# Designing a nanobody against the ribonuclease VapC

Target, the ribonuclease VapC from Bacillota: MVMLDTNILVYAIRHPGDAINDVLAEHVANDICISSITYGELEYGVCKSSNPEQNRQALRQMLSGIPILDFDWRAAEHFGDIFADLERRDQRIGERDMLIAAHARSLGYTLVTNNTREFSRVDGLIVVDWLKRE

Starting nanobody (VHH), numbered sequentially along the chain: QVQLQESGGGLVQAGGSLRLSCAASGSISSIQGRGWYRQAPGKQRELVAVIFLDNTNYADSVKGRFTISRDNAKNTVYLQMDSLRPEDTAVYYCNAYNIFRPGDGYWGQGTQVTVSS

All structures and binding effects described here were computed, and none was measured.

## Round 1: Y97V and R101M

Y97V and R101M together ranked lower than the starting design. They replaced an aromatic ring and a positive charge in CDR3 with hydrophobic side chains. Neither the start nor the variant had a reliable pose, so there were no contacts to interpret.

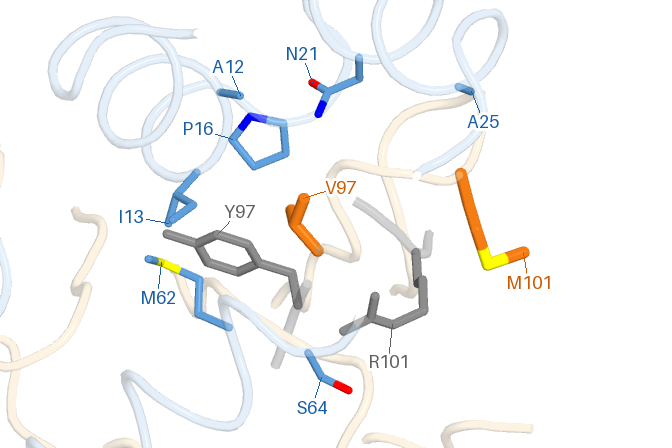
Y97V and R101M near target Ile13, Pro16 and Met62, with old side chains in gray, new ones in orange and target residues in blue. Throughout, dashed lines are the polar contacts of just the one model drawn; some don't hold up in repeat predictions, and the text doesn't count them.

## Round 2: V50Y, T56I and P102E

V50Y and T56I in CDR2, with P102E in CDR3, were expected to reduce affinity. They added bulk to one loop and traded a rigid proline for an acid in the other, but the placement stayed uncertain and left the result unexplained.

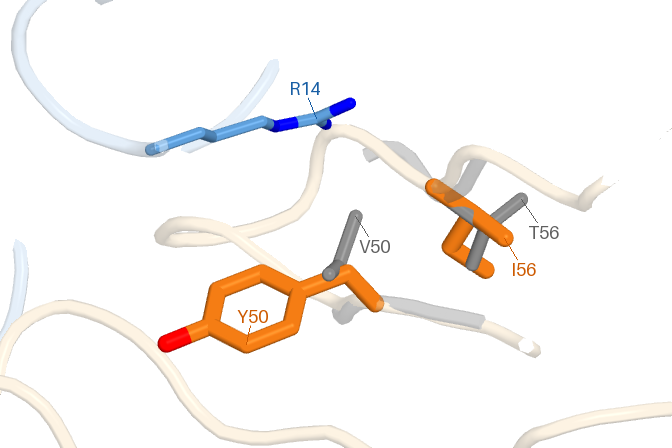
V50Y and T56I with target Arg14, the old binder laid onto the new pose.

## Round 3: N57D

N57D ranked lower. It put a negative charge in CDR2 with almost no alteration in shape, and without a trustworthy pose I could assign that charge no partner.

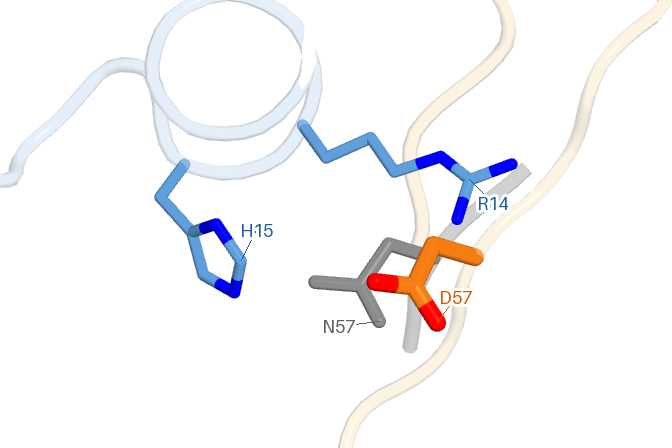
N57D beside target Arg14 and His15.

## Round 4: I99Y

With I99Y, affinity was expected to fall. A larger, more polar ring replaced a branched hydrocarbon in CDR3, and the nanobody still found no definite site.

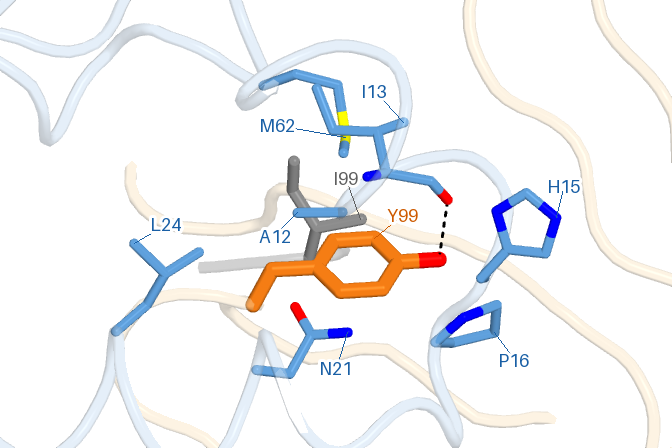
I99Y among target Ala12, Ile13, Asn21 and Leu24.

## Round 5: L53K

L53K ranked lower. Turning this CDR2 leucine into a long, charged lysine gave no dependable contacts, and the starting sequence remained the working design.

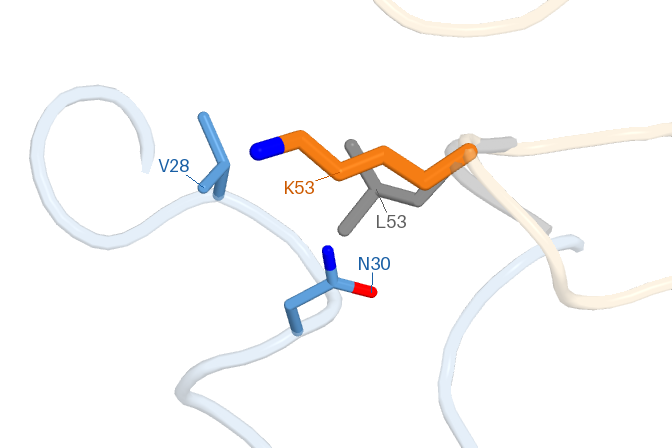
L53K with target Val28 and Asn30, the old binder laid onto the new pose.

## Round 6: L53A and T56I

The CDR2 pair L53A and T56I ranked higher and became the working design. The nanobody now had a credible pose, with its Ala53 against target Asn55 and its Ile56 just grazing target Arg14. A small side chain at 53 may have let the loop approach more closely than leucine or lysine could, although neither change was tested alone.

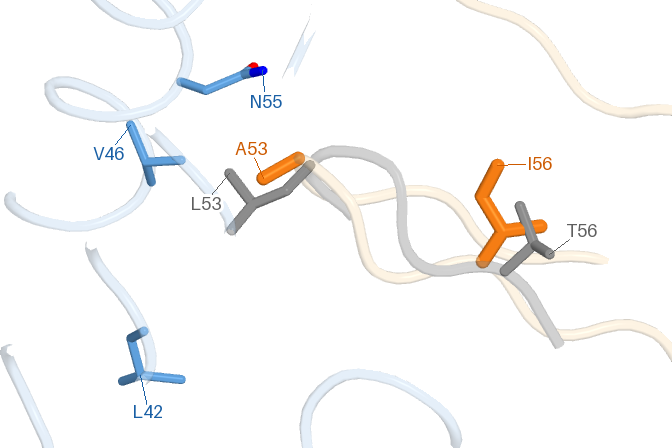
L53A and T56I, with target Leu42, Val46 and Asn55.

## Round 7: F52M, N55F and F100M

F52M and N55F in CDR2, with F100M in CDR3, ranked far lower. The binder's Phe52 had rested on target Ile13, Ala58, Leu59 and Met62, and its Phe100 on Leu4, Leu9, Leu24, Met62 and Ile66. Its Asn55 had lain against target Ile13 and Arg14.

The variant had no reliable pose. Flexible methionines may have filled those hydrophobic patches less well than rigid rings, but the added bulk at 55 could also have been responsible.

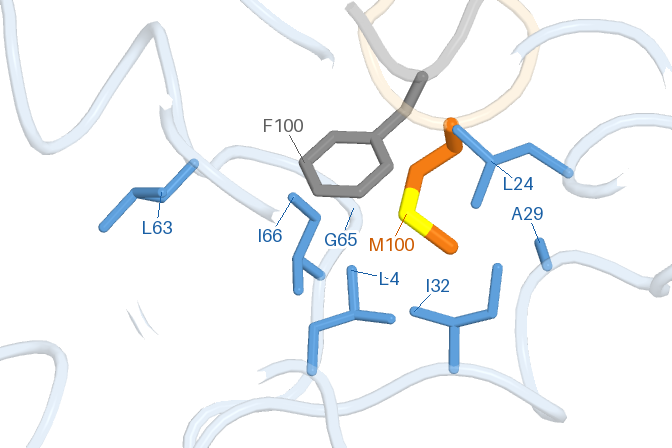
F100M among target Leu4, Leu24, Ile32 and Ile66.

## Round 8: G105N

G105N was expected to reduce affinity sharply. The CDR3 glycine had made no consistent contact with the target, yet replacing it left the pose undefined. Contacts did not explain this, though the loop may have needed glycine's backbone freedom in this background.

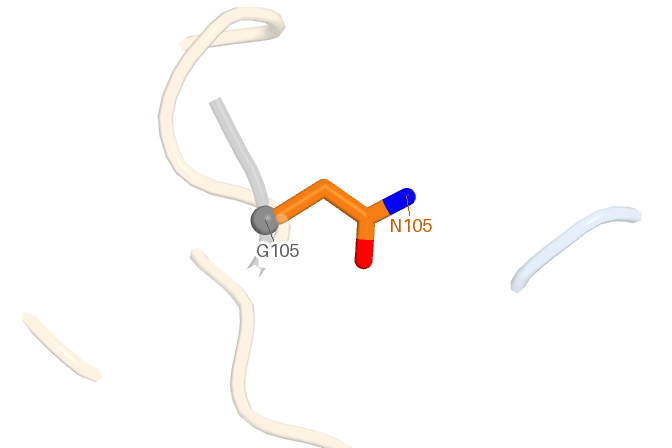
G105N, with the variant laid onto the earlier design's pose and no target residue close enough to draw.

## Round 9: I31L, V50R and N98G

Combining I31L, V50R and N98G, one in each CDR, gave a design that ranked far lower. The binder's Ile31 had only brushed target Ala58, and its Asn98 had brushed Gln61 and Met62, whereas Val50 had sat firmly against Arg14 and Pro16. No clear pose survived. An arginine next to the target's Arg14 could have been repelled, but that change was not isolated.

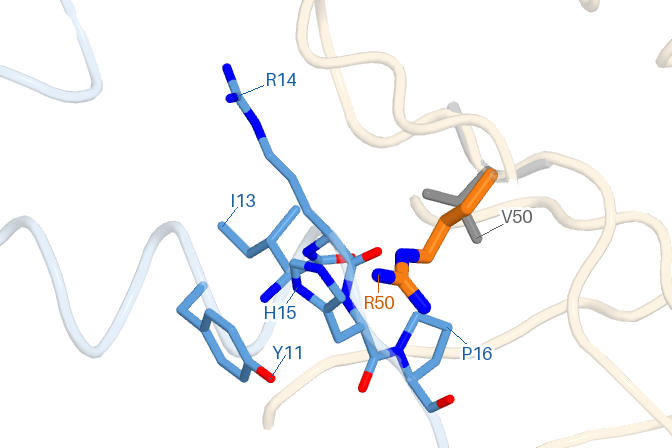
V50R near target Ile13, Arg14 and Pro16, the variant laid onto the earlier design's pose.

## Round 10: D54G and Y97H

D54G and Y97H were expected to reduce affinity greatly. In CDR2, Asp54 had lain against target Gly45. In CDR3, Tyr97 had hydrogen-bonded to the backbone of target Ile13 and leaned on Pro16. The smaller replacements yielded no settled pose, so I could not separate their effects.

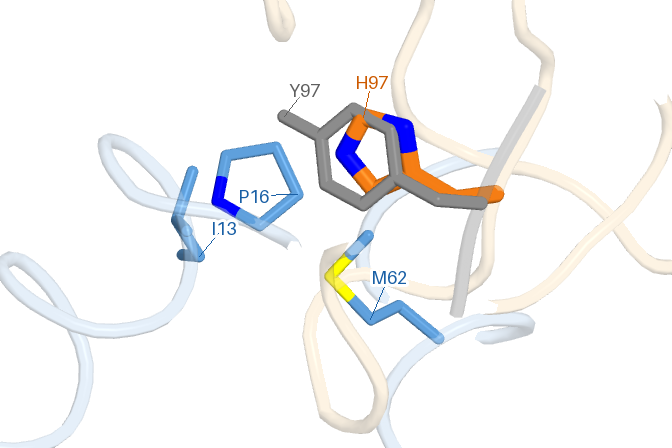
Y97H near target Ile13, Pro16 and Met62, the variant laid onto the earlier design's pose.

## Round 11: G33E and P102A

G33E with P102A ranked lower. Gly33 in CDR1 had no lasting target contact, while Pro102 in CDR3 had rested on target Ala25. The pose again became uncertain, perhaps because glycine and proline both help set a loop's shape. The round 6 sequence remained the working design.

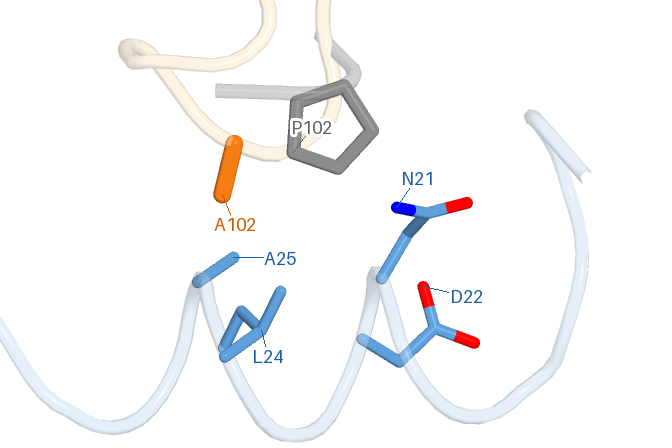
P102A near target Asn21, Asp22 and Ala25, the variant laid onto the earlier design's pose.

## Round 12: D54G, N57D and G105N

Together, D54G, N57D and G105N ranked far higher and were carried forward. The binder's Asn57 had touched target Arg14 and hydrogen-bonded to its backbone, whereas Asp57 formed a salt bridge with the side chain. Gly54 only skimmed target Gly45, Ser49 and Asn55. In CDR3, Asn105 reached target Pro16, which the glycine had not.

The pose also shifted. Framework Tyr37 gained a hydrogen bond to the backbone of target Arg14 and a contact with Pro16. The binder's Leu47 moved from Pro16 to Arg14, and its Val50 left both.

Each change had ranked lower before, N57D and G105N alone and D54G alongside Y97H. Their value therefore seemed to depend on one another or on the surrounding sequence, and none could take sole credit.

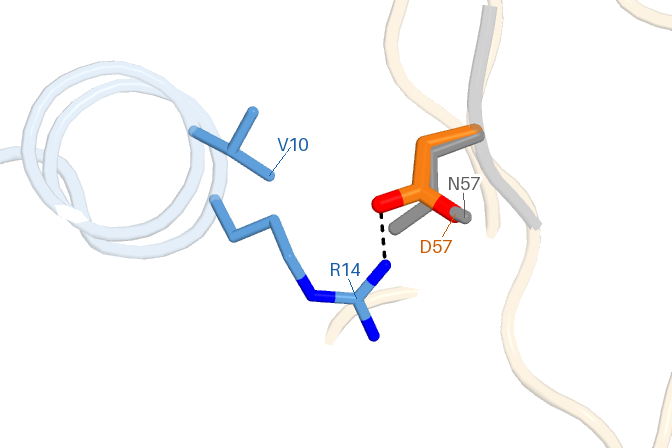
N57D with target Val10 and Arg14, the old binder laid onto the new pose.

## Round 13: Y97H

Y97H was expected to enhance affinity greatly, and it joined the working design. Like the tyrosine, the binder's His97 hydrogen-bonded to the backbone of target Ile13 and lay against Ile13 and Pro16, so the contacts did not explain the gain. The shorter polar ring may have fitted the shifted pose better, which would be consistent with its different showing in round 10.

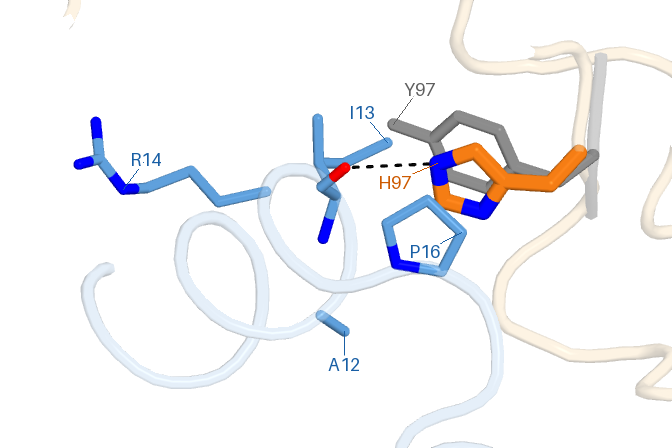
Y97H beside target Ala12, Ile13, Arg14 and Pro16.

## Round 14: F100R

F100R ranked far lower. The binder's Phe100 had nestled against target Leu24, Val28 and Ile66. Arginine kept the Ile66 contact and added a hydrogen bond to the backbone of target Ser64, but gave up Leu24 and Val28. That bond apparently could not pay for lost hydrophobic packing and a charge placed on a nonpolar patch.

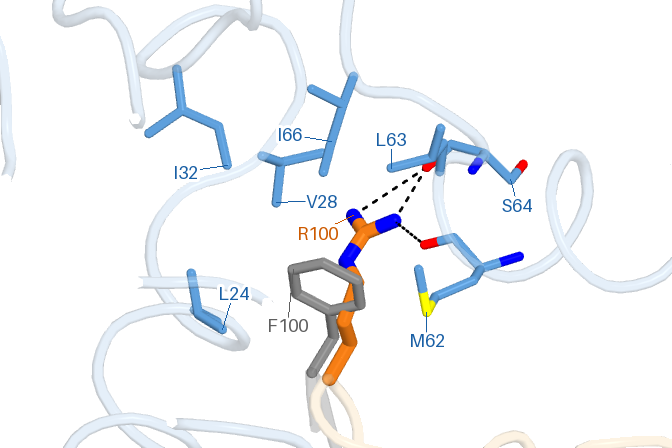
F100R among target Leu24, Val28, Ser64 and Ile66.

## Round 15: N55R and H97L

A large reduction in affinity was expected from N55R and H97L. The binder's Asn55 had hydrogen-bonded to the backbone of target Leu42 and touched Gly45, while Arg55 met Val10 instead. Leu97 stayed against target Ile13 and Pro16, but its side chain could not hydrogen-bond.

CDR2 also lost the contacts of Ala53 with target Ala58 and Asp57 with target Arg14, along with Gly54's backbone hydrogen bond to target Asn55. The binder's Phe52 and Ile99 gained target Val10 and Leu9, respectively. The new packing probably fell short of replacing the lost hydrogen bonds, though the two changes could not be judged separately.

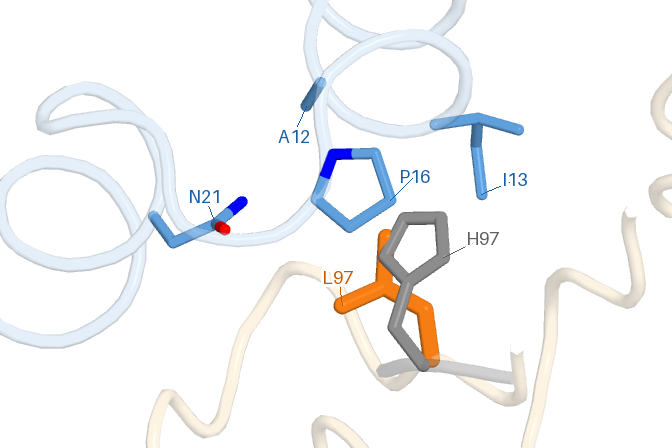
H97L near target Ala12, Ile13, Pro16 and Asn21.

## Round 16: D57G and N105Q

D57G with N105Q ranked far lower. Binder Gly57 barely reached target Arg14, and the salt bridge was gone. Gln105 kept the contact with target Pro16 and added a hydrogen bond to the backbone of Gly17, while the binder's Asn55 slipped off target Gly45. The missing salt bridge was the likeliest cause, although glutamine was not tested alone.

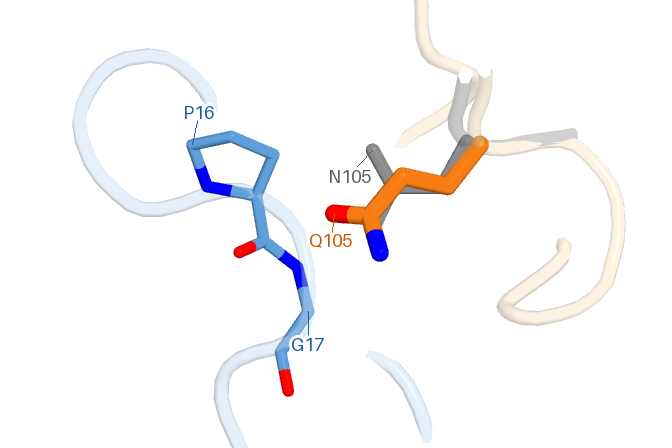
N105Q beside target Pro16 and Gly17.

## The final design

The round 13 design was the best overall, carrying L53A, D54G, T56I, N57D, Y97H and G105N. It ranked far higher than the start and had a confidently predicted interface.

Final sequence: QVQLQESGGGLVQAGGSLRLSCAASGSISSIQGRGWYRQAPGKQRELVAVIFAGNIDYADSVKGRFTISRDNAKNTVYLQMDSLRPEDTAVYYCNAHNIFRPGDNYWGQGTQVTVSS

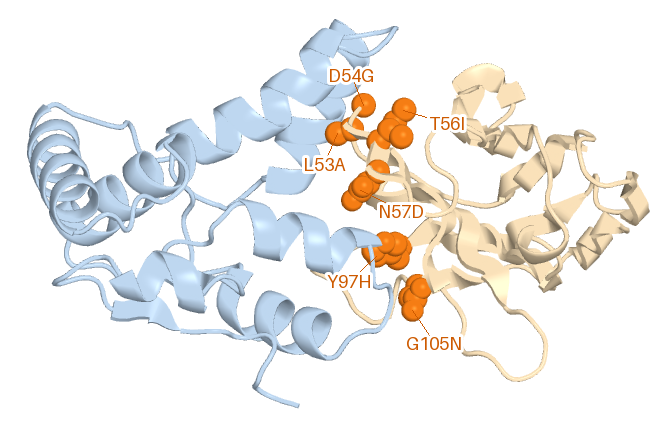
The final complex, with the target in pale blue, the binder in pale orange and the side chains that differ from the start as orange spheres.

## What this target wants from a binder

The predictions favored hydrophobic side chains against VapC's nonpolar surface. The binder's Phe52 covered target Ile13 and Met62, its Ile99 met Ala12, Ile13 and Leu24, and its Phe100 met Leu24, Val28 and Ile66. Phe100 had the most direct support, since replacing it alone ranked far lower.

Around target Ile13, Arg14 and Pro16, they favored well-placed polar groups: an acid at binder position 57 for Arg14, and His97 and framework Tyr37 for the backbone carbonyls or amides. Binder Asn95, Asn105 and Trp107 also surrounded Pro16. In CDR2, the favored design had small residues at 53 and 54 beside the target helix carrying Asn55 and Ala58, and an asparagine at 55 bonding to the backbone of target Leu42.

The predictions argued against arginine at binder position 100 and, less directly, against bulk at 55, a positive charge at 50 or 53, and removing the acid at 57 or the hydrogen-bonding side chain at 97. These preferences depended on context, since several changes in the final design had ranked lower in other combinations or backgrounds.